# Mutating a minibinder against a Bacteroides sulfatase domain

The target was the sulfatase N-terminal domain-containing protein from Bacteroides faecalis.

Target sequence: MEELRTFLTIQGLDENTIVIFQSDNGHSTEVRTLGGGGYCGDYRGGKFSLFEGGIRVPAIVSWIGHFPEGEVRNQIAMNVDWFPTIAELCNISTGGLELDGKNLLPLIKEGTLESPHDVLHFDFEKQWAVRYGDWKLISDAIDVLPNDKNKVLEGLYFTNLKKNPSESENLKDKYPAKGQRTFNA

Starting binder sequence: FNLPKFLDNSRIIEELRLISDRNGIRIYRQVLEDDDDRRYDIFIIDTPSGLRIILILQSWRHN

In silico complex, binder last:
């Protein structure tokens, strides 16, 4: 493995090659750690859930000699961000296009920058969710329990993903003002 | 990166199609499927400067 990477670096091909890999991990509780996010804890939920276990997928980007190596970004990014990112790498203007994606290149190069996304909205089945910064609000969340049973948690589920990435405690009643601000975002 | 799992990759594919042949950009697509219902869309993007971008999108085949 390391010998192959060293060989490719000596060939110079890796310095002219940018690799972007996006996984779609369709397995939920069987693959407890996705590996790519630098966080090894269990995420809540799974397939069909808007808890992090159901929406979080790993992605890897590499450009030897140009991008930092071995670093993990936990900032919000979306799969649709790759197009504007690739366009920037190719020096192509996207100024005439309406894009939901944001260029990730600054964040790839400098991990202390914030995500280019202010707020994310998710809809799936009867669930919806809003992520605003570190705060996340889910309506009628589908919870994936042991034995792959799905359970709907009626009402609002509110968490702070920085403090509680496992989404184990509903903060709806503890922080009602934050919940309302997240809802209005 | 924390990417939404529910988003379809079809939008990225169509957007890449729009920039094909612009400014000397050439895009080749290869689709691989394995026995475990996994699908890989591989895009090889060649630029005039010699820079190559390889975008690999994994997905599950859905009926």
């Amino acid at each position: 493995m390391e010998e192959l990477r060293t060989f490719l670096t000596i060939q110079g091909l890796d310095e002219n090659t940018i690799v972007i890999f996006q996984s779609d991990n369709g397995h939920s509780t069987e693959v407890r750690t996705l590996g790519g996010g630098g966080y090894c804890g269990d995420y809540r939920g799974g397939k069909f859930s808007l808890f992090e276990g159901g929406i979080r997928v790993p992605a890897i980007v590499s450009w030897i000699g140009h991008f930092p190596e071995g670093e993990v970004r936990n900032q919000i990014a979306m799969n649709v961000d790759w197009f504007p990112t690739i366009a920037e790498l190719c020096n192509i203007s996207t100024g005439g296009l309406e894009l939901d994606g944001k260029n990730l290149l600054p964040l790839i190069k400098e991990g202390t920058l914030e995500s280019p996304h202010d707020v994310l909205h998710f809809d799936f089945e009867k669930q919806w969710a809003v992520r605003y910064g570190d705060w996340k609000l889910i309506s009628d969340a589908i919870d994936v329990l042991p034995n792959d049973k799905n359970k709907v948690l009626e009402g609002l589920y509110f968490t702070n993903l920085k403090k509680n990435p496992s989404e184990s405690e509903n903060l709806k009643d503890k922080y009602p003002a934050k919940g309302q601000r997240t809802f209005n975002a | 990166f924390n990417l939404p799992k529910f988003l379809d990759n079809s939008r990225i594919i169509e957007e890449l199609r729009l920039i094909s042949d612009r400014n000397g950009i050439r895009i080749y697509r290869q689709v691989l499927e394995d026995d475990d219902d996994r699908r890989y869309d591989i895009f090889i993007i060649d630029t005039p400067s010699g820079l190559r971008i390889i975008l690999i999108l994994q997905s599950w085949r859905h009926n």

All structures were modelled, and every effect on binding came from computational scoring of the interface, not from experiment.

## Around the target's Val80, Phe83 and Ile86

Round 1 put methionine in place of the binder's Leu16 and arginine in place of Asn23, and predicted affinity was essentially unchanged. Methionine rested against the target's Ile86 as leucine had, suggesting that either nonpolar side chain served. Arg23 gave up only a glancing contact with the target's Ile92. The starting design remained the incumbent.

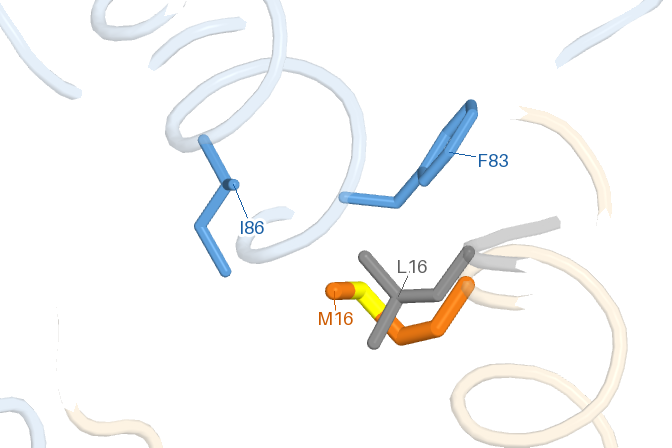
Methionine (orange) in place of Leu16 (gray), with the target's Phe83 and Ile86 in blue. The close-ups each come from a single predicted structure, whose polar contacts are dashed; the text follows the consensus of the predictions, so the two can differ.

In round 2, glutamine in place of Glu15 and leucine in place of Arg38 were computed to be neutral. Although the binder shifted, Gln15 still lay against the target's Phe83, a contact that apparently needed no charge. Neither residue at position 38 engaged the target.

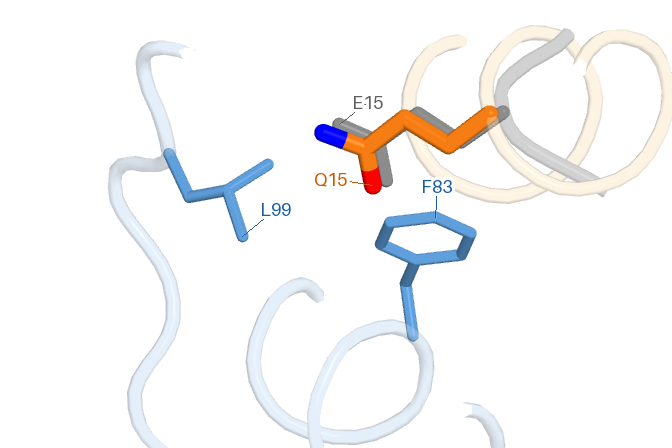
Glutamine in place of Glu15, with the target's Phe83 and Leu99.

Round 3 tried valine in place of Ile12 and glutamate in place of Arg38, with no appreciable predicted effect. The smaller valine still reached the target's Val80 but no longer its Asn79, and position 38 again made no lasting contact.

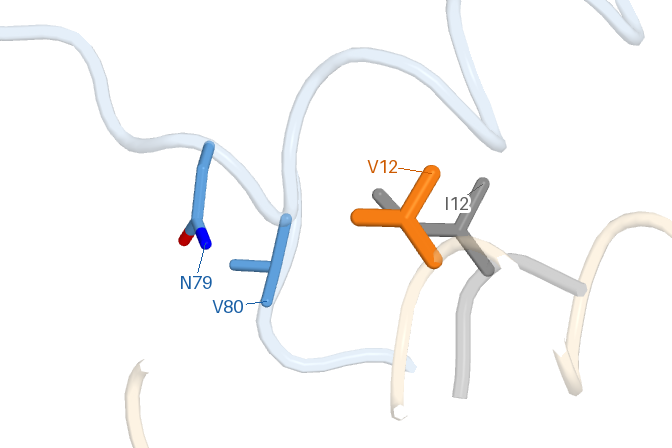
Valine in place of Ile12, with the target's Asn79 and Val80.

## The end of the paired strands

Round 4 introduced asparagine in place of Glu15 and methionine in place of Gln58, and predicted affinity increased greatly. Gln58, in the binder's fifth strand, had hydrogen-bonded to the target's Ser23 and to the backbone of its Gln22 and Asp24. Met58 lay against the target's Phe21 and Ser23 and paired backbone to backbone with both Gln22 and Asp24.

Longer strand pairing and cover for an aromatic ring may have helped, but neither mutation was tested alone. The binder also repositioned: Asn15 left the target's Phe83, Arg11 lost its salt bridge to the target's Asp100, and Ile12 left the target's Asn79 and Val80. This design became the incumbent.

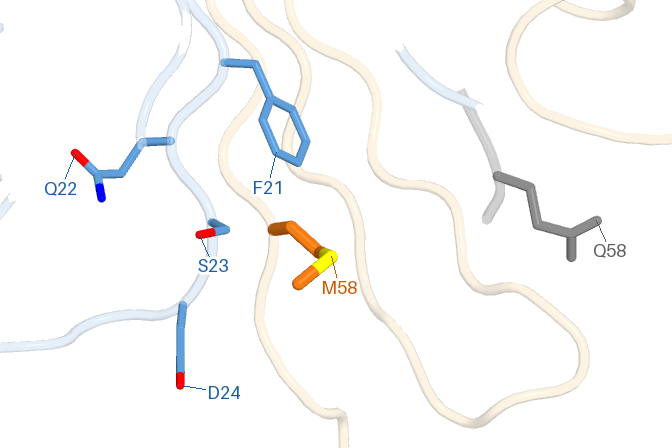
Methionine in place of Gln58, with the target's Phe21 through Asp24 and the old binder overlaid on the new pose.

## The binder's N-terminal segment

For round 5, histidine in place of Leu7 and asparagine in place of Asp8 left predicted affinity about level. Leu7, which now leaned on the target's Phe7, gave way to a histidine that only grazed the target's Glu2, while position 8 stayed unengaged. New contacts, including binder Leu3 with the target's Ile60, may have compensated. Neither mutation was kept.

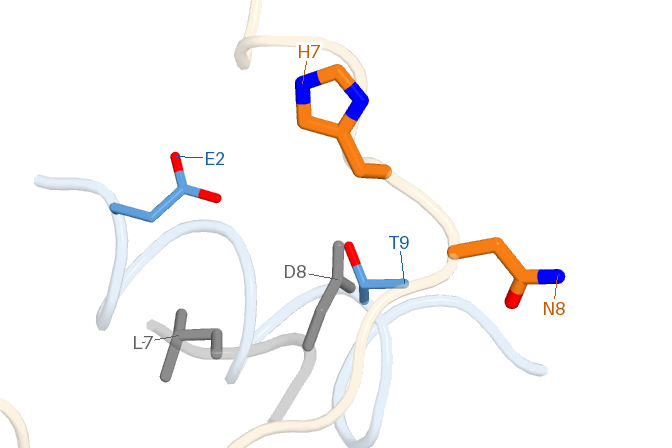
Histidine in place of Leu7 and asparagine in place of Asp8, with the target's Glu2 and Thr9 and the old binder overlaid.

Round 6, with threonine in place of Asp8 and alanine in place of Ile13, was computed to be unfavorable. Neither position held a target contact before or after, and the shifted binder even gained packing against the target's Phe83 and Ile86. The contacts did not explain the decline.

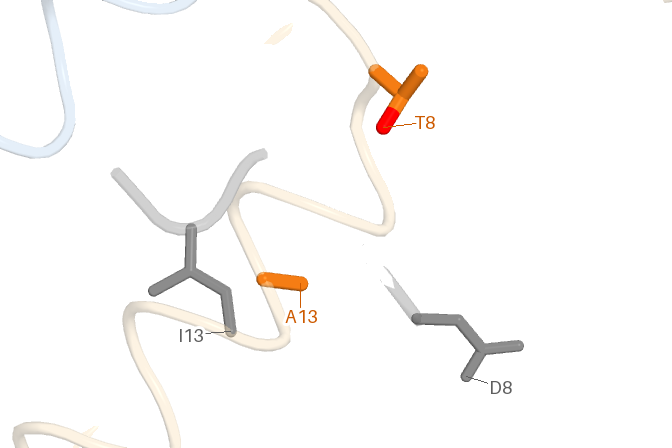
Threonine in place of Asp8 and alanine in place of Ile13, with the old binder overlaid on the new pose.

Round 7 brought methionine in place of Phe1 and asparagine in place of Asp41, and the predicted effect was positive. Met1 merely brushed the target's Gln11, where Phe1 had lacked a stable partner, and position 41 stayed out of contact. However, binder Phe6 settled against Glu3, Leu4 and Phe7 in a target helix, so the benefit may have been indirect. Both mutations passed into the new incumbent.

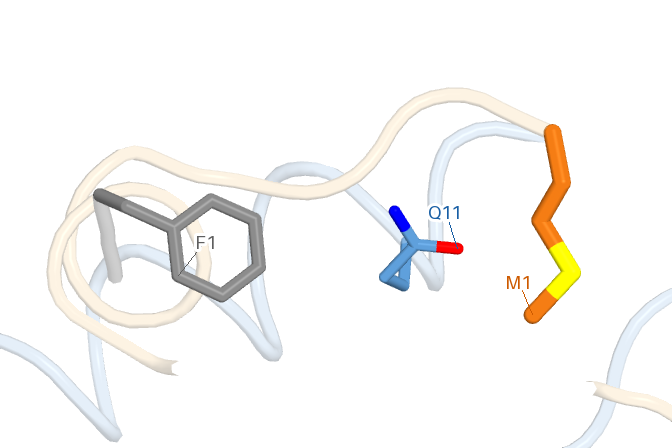
Methionine in place of Phe1, with the target's Gln11 and the old binder overlaid.

Predicted affinity held steady in round 8, with histidine in place of Asn2 and alanine in place of Phe6. Position 2 lost its backbone hydrogen bond to the target's Gln11, and alanine lost the ring's contacts with the target helix. Either these contributed little, or new packing of binder Tyr40 against the target's Phe21 offset them. The incumbent stood.

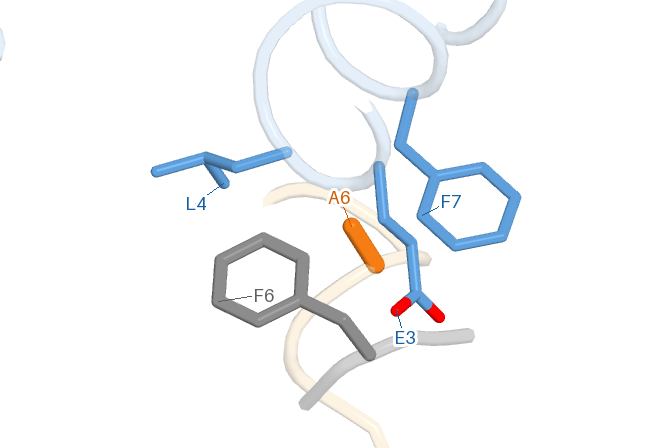
Alanine in place of Phe6, with the target's Glu3, Leu4 and Phe7.

Round 9 combined histidine in place of Asn2 with aspartate in place of Glu33 and was computed to be neutral. The bond to the target's Gln11 disappeared again, and position 33 remained unengaged. As the binder moved, Pro4 and Phe6 shed contacts with the target helix, while Ile12 and Tyr40 found the target's Phe7 and Phe21, possibly an even trade.

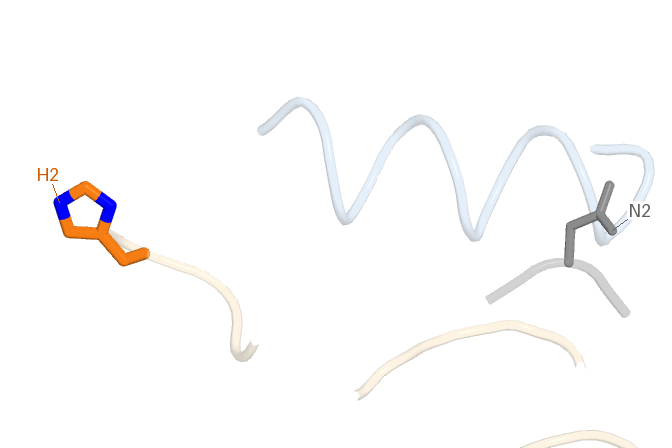
Histidine in place of Asn2, with the old binder overlaid on the new pose.

## The paired strands and flanking helices

In round 10, methionine in place of Pro4 and leucine in place of Ile53 were expected to reduce affinity. Leu53 kept isoleucine's contacts with the target's Ile18 and Leu89 and added its Ile20, Ile86 and Cys90. Yet the binder shifted, Met4 only skimmed the target's Thr9, and both positions 4 and 6 left the target's Phe7. Those losses, or leucine's weaker preference for strands, may have outweighed the extra packing.

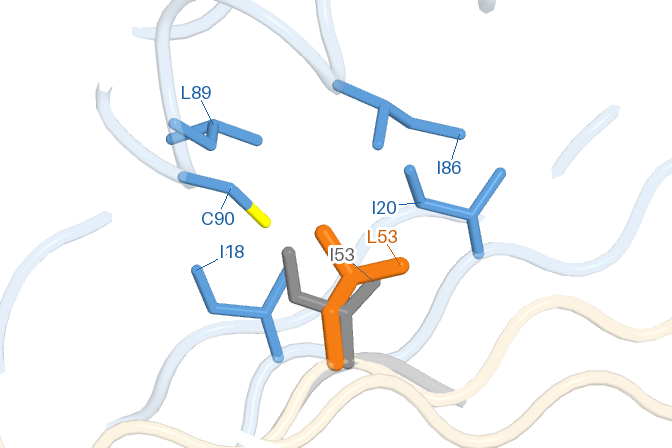
Leucine in place of Ile53, with the target's Ile18, Ile20, Ile86, Leu89 and Cys90.

Round 11 set arginine in place of Asn2 and glutamate in place of Met58, and predicted affinity hardly moved. Arg2 lost the bond to the target's Gln11. Glu58 preserved packing against the target's Phe21 and backbone pairing with its Gln22 and Asp24, and hydrogen-bonded to its Ser23. This suggested that the shared contacts mattered more than a nonpolar side chain did.

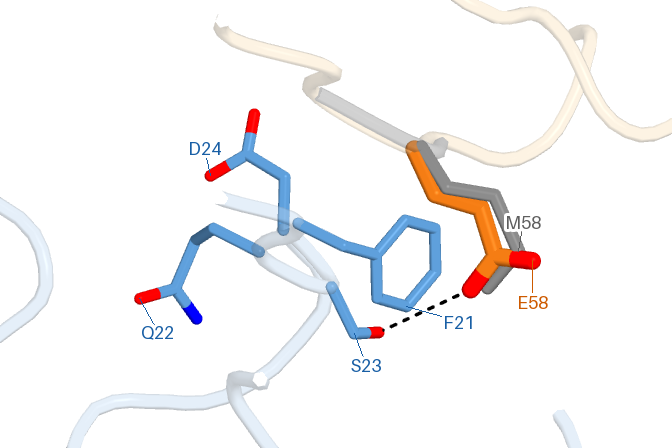
Glutamate in place of Met58, with the target's Phe21 through Asp24.

With alanine in place of Phe6 and proline in place of Asn9, round 12 had a negligible predicted effect. Position 9 had no steady partner either way, and in the altered pose binder residues 4, 6 and 56 left the target's Phe7. As in round 8, binder Tyr40 met the target's Phe21, perhaps making up the difference.

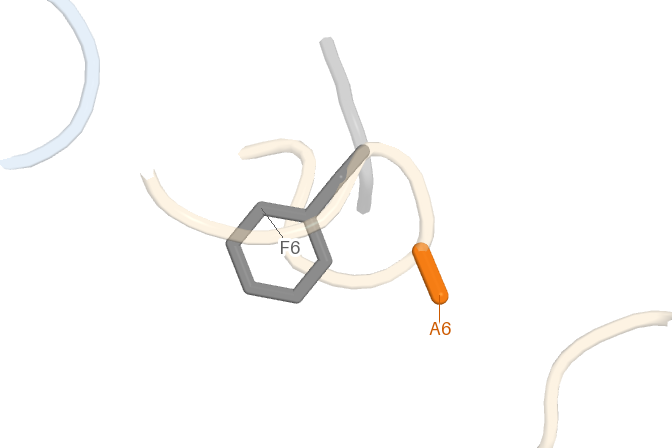
Alanine in place of Phe6, with the old binder overlaid on the new pose.

Round 13 tested phenylalanine in place of Leu7 and tyrosine in place of Arg52, and predicted affinity decreased sharply. Leu7 had touched the target's Phe7, and the backbone of Arg52 had paired with the target's Asn16 and Ile18. The mutant could not be placed reliably, so whether either aromatic ring disrupted those contacts remained unknown.

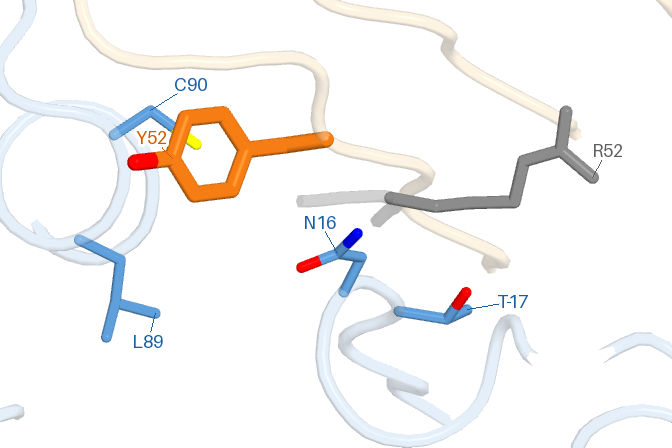
Tyrosine in place of Arg52, with the target's Asn16, Thr17, Leu89 and Cys90.

For round 14, isoleucine in place of Met1 and histidine in place of Ile56 gave a negative predicted effect. Position 1 swapped a faint contact with the target's Gln11 for one with its Glu3. His56 retained the strand pairing and the contacts with the target's Phe7 and Phe21, adding a hydrogen bond to the backbone of its Ile20. A polar ring may have suited those phenylalanines less than isoleucine did, though Pro4 and Phe6 also lost packing as the binder shifted.

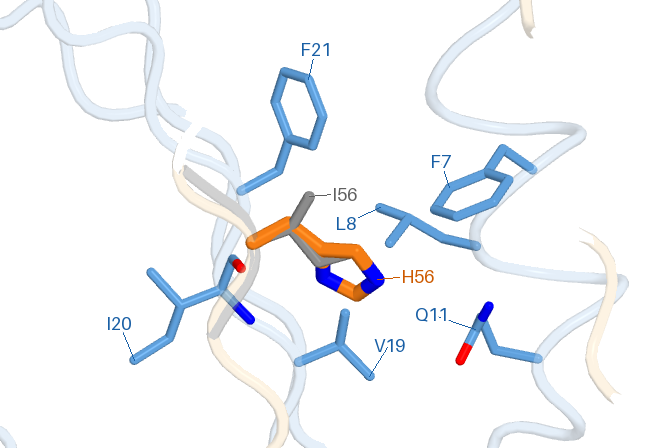
Histidine in place of Ile56, with target residues including Phe7, Val19, Ile20 and Phe21.

Round 15, with asparagine in place of Phe6 and isoleucine in place of Leu7, was computed to make little difference. Both positions came away from the target helix, as did Pro4, in a changed pose. Once more, binder Tyr40 picked up the target's Phe21, which may have cushioned the loss.

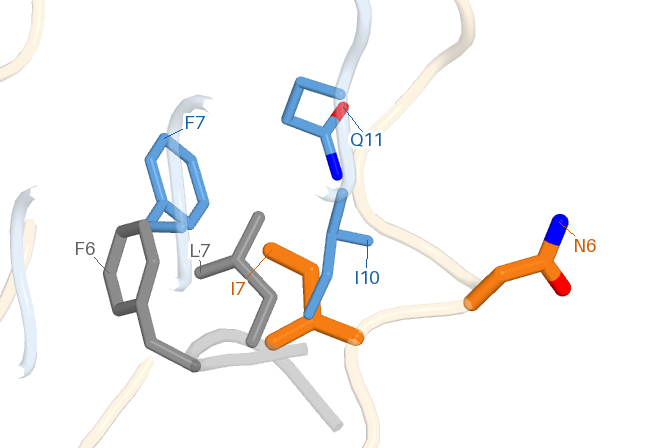
Asparagine in place of Phe6 and isoleucine in place of Leu7, with the target's Phe7, Ile10 and Gln11 and the old binder overlaid.

In round 16, tyrosine in place of Pro4 and leucine in place of Ile45 left predicted affinity much as it was. Tyr4 lost proline's contact with the target's Phe7, while Leu45, like isoleucine, only grazed the target's Ile86 and Cys90. Binder Ile54 gained contact with the target's Val19. Neither mutated site appeared decisive.

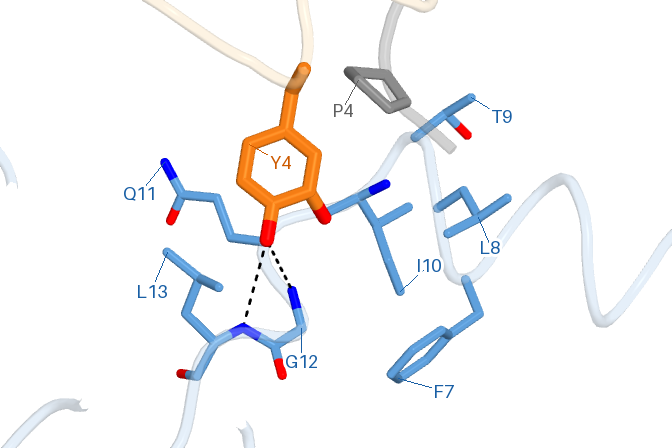
Tyrosine in place of Pro4, with the target's Phe7 through Leu13.

Round 17 put tyrosine in place of Ile53 and asparagine in place of Ile56, a pair computed to be strongly unfavorable. Ile53 had nestled against the target's Ile18 and Leu89, and Ile56 against its Phe7 and Phe21. No trustworthy arrangement emerged for the mutant. A bulky phenol and a small amide plausibly fitted these nonpolar sites poorly, but their effects could not be separated.

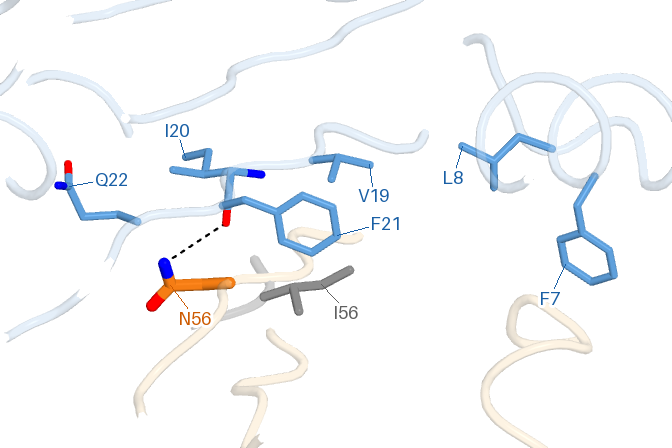
Asparagine in place of Ile56, with target residues including Phe7, Ile20, Phe21 and Gln22.

Round 18 used aspartate in place of Asn41 and glutamate in place of Met58, and the predicted effect was neutral. Glu58 again met the target's Phe21 and Ser23 and kept the strand pairing. Position 41 remained out of contact, and its reversal hinted that Asn41 was dispensable.

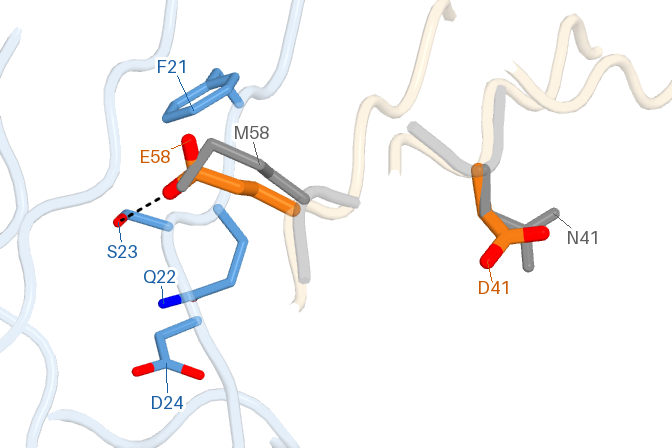
Glutamate in place of Met58 and aspartate in place of Asn41, with the target's Phe21 through Asp24.

## The whole interface

The best design was the incumbent from round 7, carrying Met1, Asn15, Asn41 and Met58. Its predicted affinity was far above that of the start, and its interface was modelled with confidence.

Final binder sequence: MNLPKFLDNSRIIENLRLISDRNGIRIYRQVLEDDDDRRYNIFIIDTPSGLRIILILMSWRHN

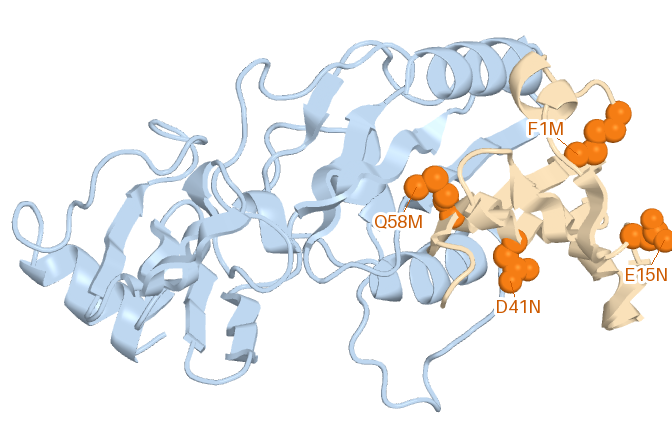
The final complex, with the target pale blue, the binder pale orange and the mutated side chains as orange spheres.

The predictions favored a binder strand, residues 51 to 58, paired along the target's Asn16 to Asp24 through the backbones of positions 52, 54, 56 and 58. Nonpolar side chains lined it: Leu51 against the target's Ile18 and Trp63, Ile53 against its Ile18 and Leu89, Leu55 against its Ile20 and Ile86, and Ile56 against its Phe7 and Phe21. Position 58 accepted methionine or glutamate, both of which reached the target's Phe21 and paired with its Asp24.

The binder's N-terminal contacts with the target helix were often replaceable. The main changes to avoid, each tested only alongside another mutation, were polar residues at position 56, leucine or tyrosine at 53, aromatic residues at 7 and 52 together, and threonine at 8 with alanine at 13.